The target is the sulfurtransferase complex subunit TusB from Marinobacter.

Target sequence: MTSSAVNGKTLPTLHLLNKPPSHPRFRDCLGAVANEDSLLLMESAVIALPDATLALPANTRALRHDCLARGLDEDTQEDVELIDIRGMVELTDRFPRVVSW

Starting nanobody, numbered sequentially along the chain: QLQLVESGGGLVQAGGSLRLSCTASGRIYSMGWFRQGPGKEREFVASIHGSEGNTYYADSVKGRFTISRDNAKNTLYLQMNSLKSEDTAVYYCAKAKVSNPRGYEMTEDWAFVWGKGTRVTVSS

The predicted pose of the binder on its target:
Amino acid sequence: MTSSAVNGKTLPTLHLLNKPPSHPRFRDCLGAVANEDSLLLMESAVIALPDATLALPANTRALRHDCLARGLDEDTQEDVELIDIRGMVELTDRFPRVVSW
Amino acid sequence: QLQLVESGGGLVQAGGSLRLSCTASGRIYSMGWFRQGPGKEREFVASIHGSEGNTYYADSVKGRFTISRDNAKNTLYLQMNSLKSEDTAVYYCAKAKVSNPRGYEMTEDWAFVWGKGTRVTVSS
Repeated sequence: MTSSAVNGKTLPTLHLLNKPPSHPRFRDCLGAVANEDSLLLMESAVIALPDATLALPANTRALRHDCLARGLDEDTQEDVELIDIRGMVELTDRFPRVVSW
Repeated sequence: QLQLVESGGGLVQAGGSLRLSCTASGRIYSMGWFRQGPGKEREFVASIHGSEGNTYYADSVKGRFTISRDNAKNTLYLQMNSLKSEDTAVYYCAKAKVSNPRGYEMTEDWAFVWGKGTRVTVSS
């Protein structure tokens, strides 16, 4: 439990992020992810994965096809769950809020 | 590179129980068990998916088999109870290509890494 869980009545949120780390919205998104939220990296956002200087939230996932298109795979990204489009739909169904960045 | 090693197979009488293990050389998220009986195609048995750990079973084993995992040991298990002669097969563990929460479509195309198999023989 986070120290703010009782005081923060924000609904669990799935954050969809398709901006690269250089984009201002990337930082805005990471700043908005709460402990009960999940983050899905899509398109150019997946290039954040090999960057050890970026502190990604614990509940971060990435679209597999976007990773493969950029030379990232399951062997190089062992600590991140890779999902496909069907998995993305499953996630959006599980969260009461979905925010696109 | 990920390697999968099954163990725990053997000869068991009908009605008996057996527990299979699959030790992975790395992290596992979505894993499953498949089996191939004599003269048959390899078929899905059970799977466990994502960090959520949702499980799925083939109708033929539902209620008798239980899939589980120990993430700290990178090990997948299959507890097989009330074994029947029809359960005789080589059992394979496999790692899924994706770690979707629900983990649908349990075909051979679902997996990209396979173990070498462990033989289970159920005698009548």

Every structure and binding outcome here comes from prediction, not measurement.

## Mutant 1: position 50

The replacement is Gly50 to Lys in the binder, where the glycine only grazes target Glu81. Computed binding goes down from the starting design, which remains the baseline. The model cannot place this mutant reliably. Lysine might seem a good partner for glutamate, but there may be no room for its long side chain.

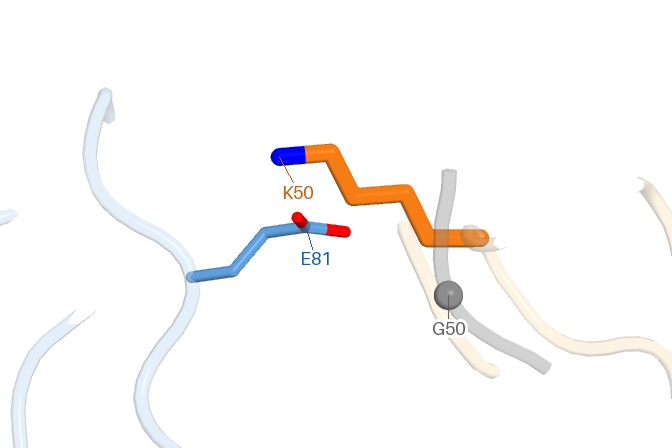
Gly50 to Lys near target Glu81, overlaid on the baseline pose, with the old residue gray, the new one orange and the target blue. Only one of the repeated predictions is pictured each time, with dashes for its possible hydrogen bonds; a bond that most other predictions lack is treated as absent in the text.

## Mutant 2: positions 27 and 101

This one combines Arg27 to Asn with Pro101 to Arg. Binder Arg27 forms a salt bridge with target Asp79, and the proline rests against target Glu90 and Leu91. Predicted binding is sharply reduced, and no dependable pose emerges. Losing either the charge pair or the proline's compact fit could be responsible.

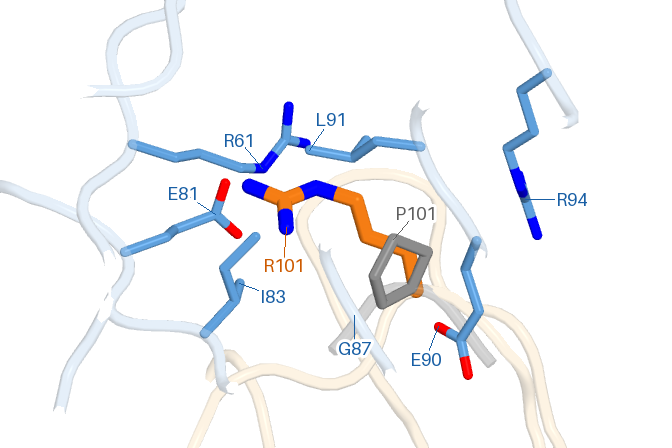
Pro101 to Arg, overlaid on the baseline pose near target Gly87, Glu90, Leu91 and Arg94.

## Mutant 3: positions 50 and 101

Gly50 to Asn comes with Pro101 to Gln, changing the binder beside target Glu81 and at target Glu90 and Leu91. By the model, the mutant is far less likely to bind. Its placement is uncertain. Glycine and proline both have unusual backbone preferences, so either replacement might distort a binding loop.

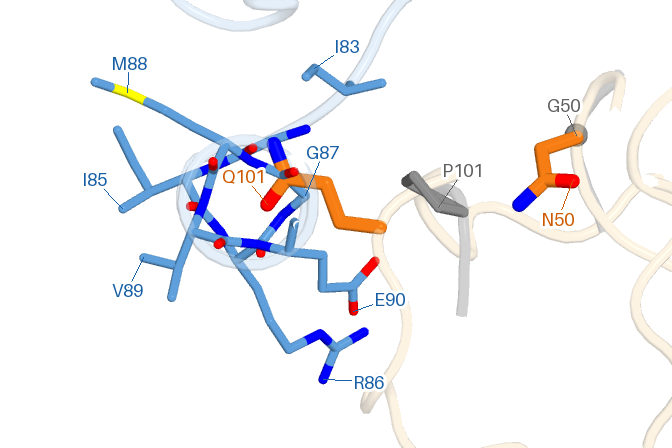
Pro101 to Gln and Gly50 to Asn, overlaid on the baseline pose, with target Ile83 through Glu90.

## Mutant 4: position 52

Glu52 to Gln neutralizes a binder residue that pairs with target Arg61 but also lies near the like charge of target Glu81. Computed binding drops steeply, leaving no trustworthy pose. Since glutamine is nearly the same size, the attraction to arginine probably matters more than the nearby repulsion.

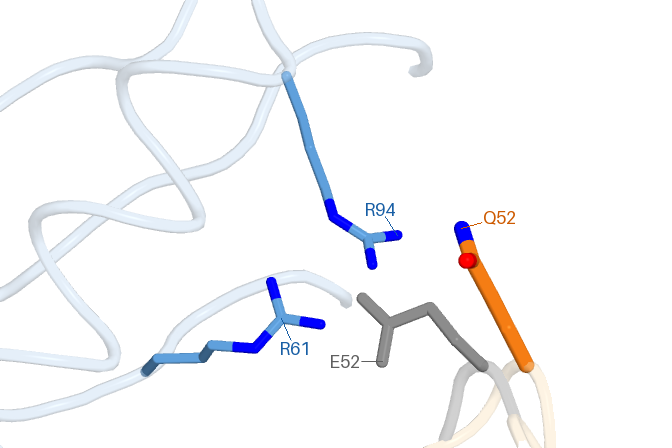
Glu52 to Gln, overlaid on the baseline pose, with target Arg61 and Arg94.

## Mutant 5: positions 54 and 100

The replacements are Asn54 to Ser and Asn100 to Tyr. Binder Asn54 just brushes target Arg94, while binder Asn100 hydrogen-bonds to the backbone and side chain of target Asp84 and sits against Gly87. The pair is expected to hurt. No reliable complex is predicted, but losing the asparagine's bonds to Asp84 is a plausible cause.

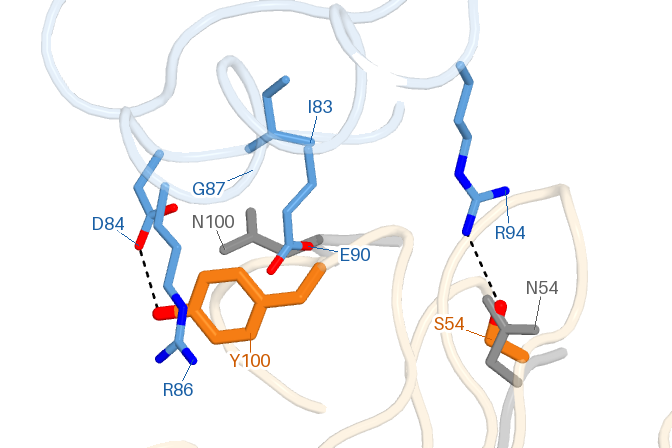
Asn100 to Tyr and Asn54 to Ser, with target residues including Asp84, Gly87 and Arg94.

## Mutant 6: position 102

Arg102 to Ser shortens a binder residue that lies against target Glu90 and hydrogen-bonds to it through the backbone. Predicted binding is improved, and this becomes the baseline. Serine keeps the backbone bond and adds a side-chain bond to Glu90, although binder Lys97 loses its backbone bond to target Arg64. The new bond may help, as may removing a positive charge near target Arg94.

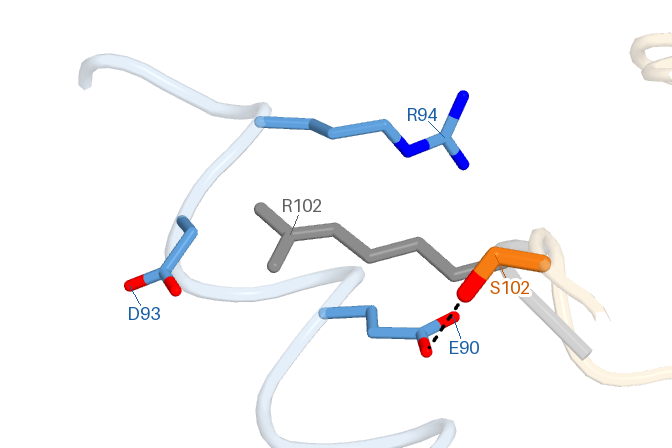
Arg102 to Ser, with target Glu90, Asp93 and Arg94.

## Mutant 7: positions 51 and 102

Ser51 to Thr is paired with Ser102 to Arg. Binder Ser51 hydrogen-bonds to target Arg61 and Glu81, and binder Ser102 to target Glu90. Computed binding goes down. Threonine holds Glu81 but loses Arg61, and arginine gives up the side-chain bond to Glu90. Undoing the previous gain could explain the result, so threonine's own effect is unclear.

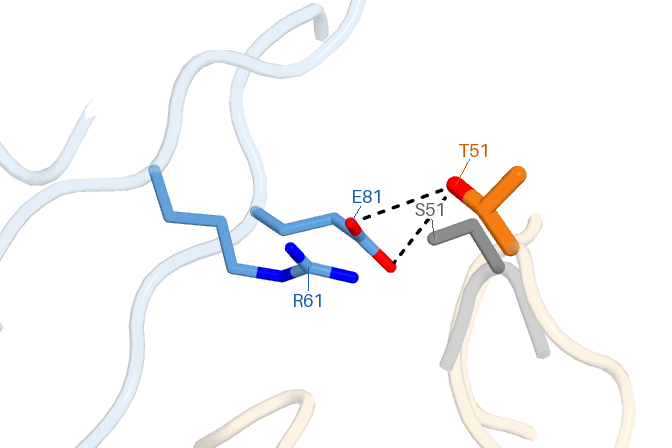
Ser51 to Thr, with target Arg61 and Glu81.

## Mutant 8: position 102

Ser102 to Phe swaps the binder hydroxyl that bonds to target Glu90 for an aromatic ring. The model makes this mutant less likely to bind. Phenylalanine keeps the backbone bond and leans on target Glu90 and Arg94, but nonpolar contact seems a poor substitute for a hydrogen bond on this charged helix.

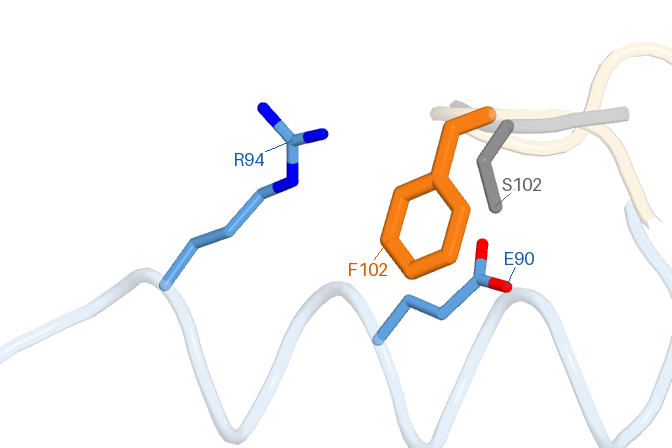
Ser102 to Phe, with target Glu90 and Arg94.

## Mutant 9: position 112

Phe112 to Arg puts a positive charge where the binder's ring rests on target Glu74. Predicted binding is essentially unchanged, so the baseline stays. Arginine forms salt bridges with target Asp73, Glu74 and Asp75, but also approaches target Arg64. That repulsion, along with the cost of stripping water from charged groups, may cancel the benefit.

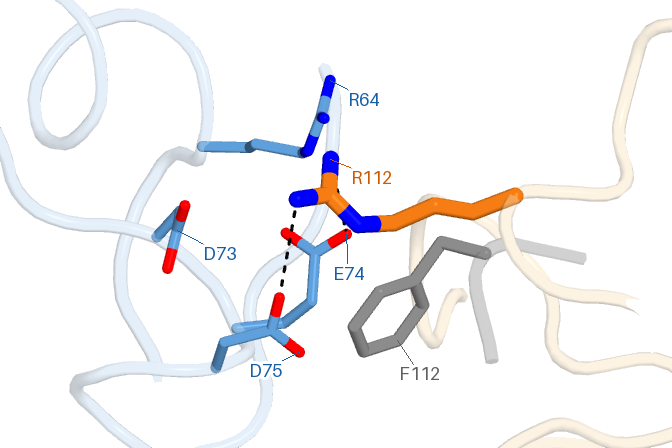
Phe112 to Arg, with target Arg64, Asp73, Glu74 and Asp75.

## Mutant 10: positions 102 and 112

Ser102 to Asp and Phe112 to Ser alter the binder's contacts with target Glu90 and Glu74, respectively. Computed binding goes up, and both replacements enter the baseline.

Binder Asp102 keeps the backbone bond to Glu90 despite their like charges and gains a salt bridge with target Arg94, which binder Glu52 loses. The serine hardly reaches Glu74, but binder Lys95 now bonds to that residue's backbone and pairs with target Asp75. The new charge at 102 or the extra room at 112 could each contribute, and this mutant cannot separate them.

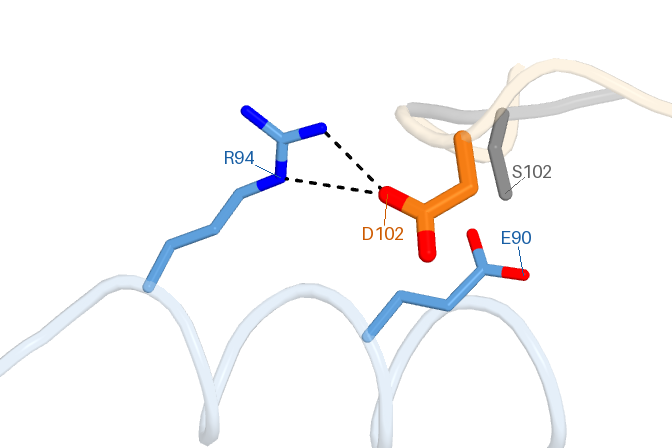
Ser102 to Asp, with target Glu90 and Arg94.

## Mutant 11: positions 54 and 101

Here Asn54 to Tyr accompanies Pro101 to Ile. The asparagine skims target Arg94, and the proline now nestles against target Gly87, Glu90 and Arg94. Predicted binding is reduced. Tyrosine hydrogen-bonds to Arg94 and isoleucine contacts Glu90 and Arg94, but position 101 loses Gly87, and binder Lys95 releases target Glu74 and Asp75. Those losses may outweigh the added bonding.

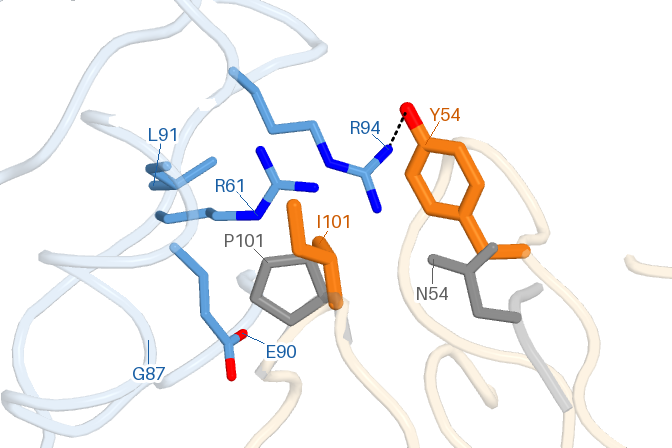
Pro101 to Ile and Asn54 to Tyr, with target Arg61, Gly87, Glu90, Leu91 and Arg94.

## Mutant 12: position 110

Trp110 to Asp changes a binder residue with no consistent target contact. The replacement is expected to help, and it joins the baseline. Aspartate has no regular partner either, so direct contacts do not explain the gain. Elsewhere, binder Glu52 regains target Arg94, binder Lys97 meets target Glu74 and binder Pro101 reaches target Leu91, while binder Val98 leaves target Arg64. The loop may be settling differently.

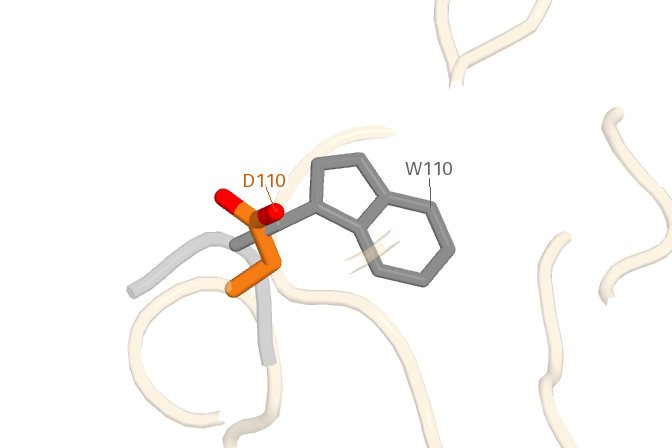
Trp110 to Asp, with no target residue near enough to draw.

## Mutant 13: position 101

Pro101 to Tyr replaces a binder residue seated against target Gly87, Glu90, Leu91 and Arg94, with a backbone bond to Arg94. Computed binding falls a long way. Tyrosine lies against Arg94 and bonds to Glu90 through its backbone, but loses Gly87 and Leu91. It probably cannot sit as close to the helix as proline does.

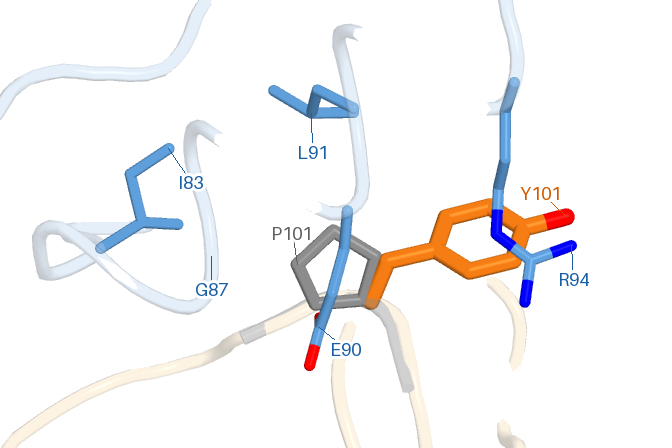
Pro101 to Tyr, with target Ile83, Gly87, Glu90, Leu91 and Arg94.

## Mutant 14: positions 98 and 100

This mutant carries Val98 to Met and Asn100 to Asp. The binder's valine touches target Ile83 and Asp84, and its asparagine hydrogen-bonds to Asp84. Together they are expected to hurt badly, and the model finds no convincing pose. Aspartate would put a negative charge beside Asp84 in place of a hydrogen-bond donor, though the longer methionine may also interfere.

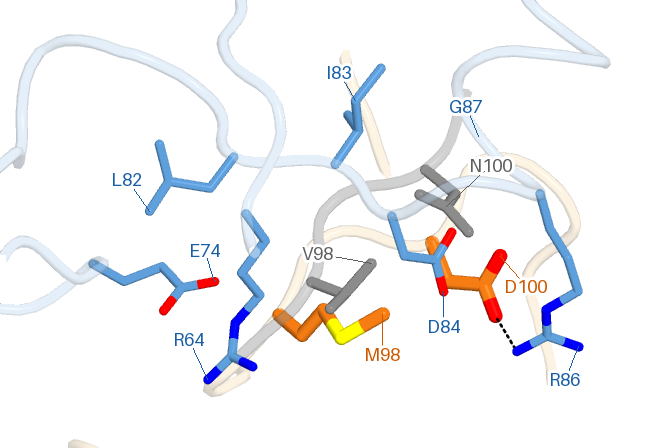
Asn100 to Asp and Val98 to Met, with target residues including Ile83, Asp84 and Gly87.

## Mutant 15: position 101

Pro101 to His places a polar ring where the binder's proline meets target Gly87, Glu90, Leu91 and Arg94. Predicted binding is greatly reduced. Like tyrosine, histidine touches Arg94 and makes a backbone bond to Glu90 while missing Gly87 and Leu91. Binder Asp102 also loses its salt bridge with Arg94. Proline's shape and rigidity may help position its neighbors.

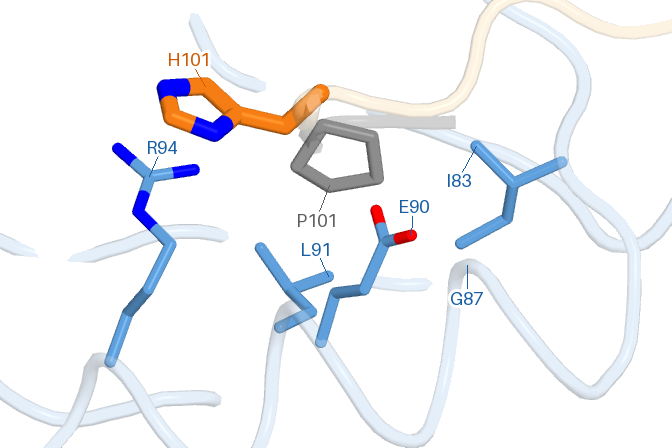
Pro101 to His, with target Ile83, Gly87, Glu90, Leu91 and Arg94.

## Mutant 16: positions 98 and 102

Val98 to His is combined with Asp102 to Tyr. The valine rests on target Ile83 and Asp84, while the aspartate contacts target Glu90 and pairs with Arg94. Binding becomes much less likely, by the model, with no pose firm enough to interpret. Crowding at 98 and a lost salt bridge at 102 are both possible causes.

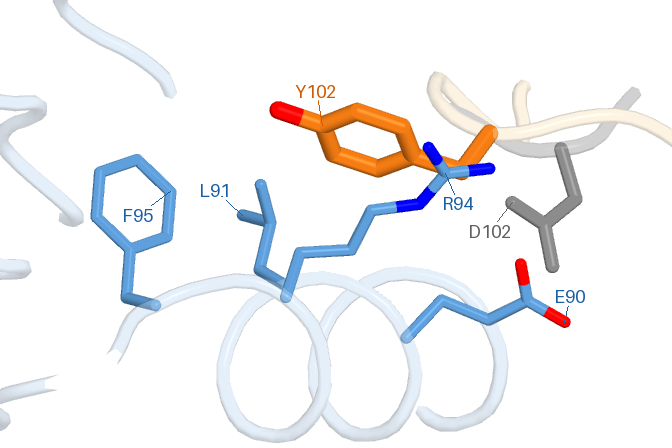
Asp102 to Tyr, with target Glu90, Leu91, Arg94 and Phe95.

## Mutant 17: positions 98 and 100

Val98 to Tyr and Asn100 to Tyr put aromatic rings where the binder meets target Ile83, Asp84 and Gly87. Computed binding goes down sharply, and the mutant cannot be placed with confidence. The rings may be too large for this close approach, and the asparagine's bonds to Asp84 would be lost.

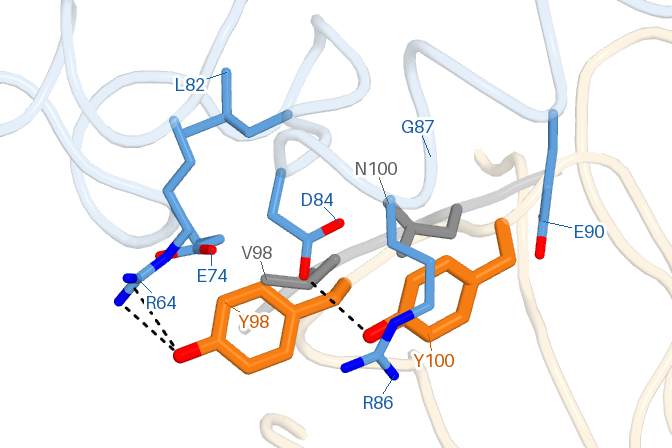
Asn100 to Tyr and Val98 to Tyr, with target residues including Arg64, Asp84 and Gly87.

## What the predictions favor

The best design overall is mutant 12, with predicted binding far above the start. It carries Arg102 to Asp, Trp110 to Asp and Phe112 to Ser.

Its sequence: QLQLVESGGGLVQAGGSLRLSCTASGRIYSMGWFRQGPGKEREFVASIHGSEGNTYYADSVKGRFTISRDNAKNTLYLQMNSLKSEDTAVYYCAKAKVSNPDGYEMTEDDASVWGKGTRVTVSS

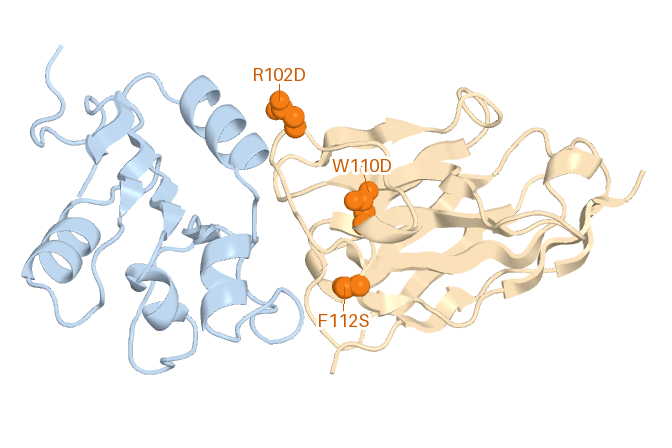
The whole final complex, with the target pale blue, the binder pale orange and side chains that differ from the start as orange spheres.

The modelled interface centers on binder residues 98 to 102. The predictions favor compact Val98 against target Ile83, a backbone pairing between binder Ser99 and target Leu82, and an amide at 100 to bond with target Asp84. Positions 98 and 100 change only alongside other replacements, so the evidence is firmer for proline at 101, against the target helix. At 102, a small polar or acidic side chain suits target Glu90 and Arg94.

Around that core, the model favors a negative charge at binder position 52 for target Arg61 and Arg94. Binder Tyr29 and Ser51 hold the target loop around Glu81, while binder Lys95, Lys97 and the small Ser112 gather at target Glu74. Aspartate is preferred to tryptophan at 110, apparently for indirect reasons.

The predictions argue against replacing binder Pro101, neutralizing Glu52, putting lysine at 50, or adding bulk at 98, 100 or 102. Extra salt bridges alone, as with arginine at 112, need not improve computed binding.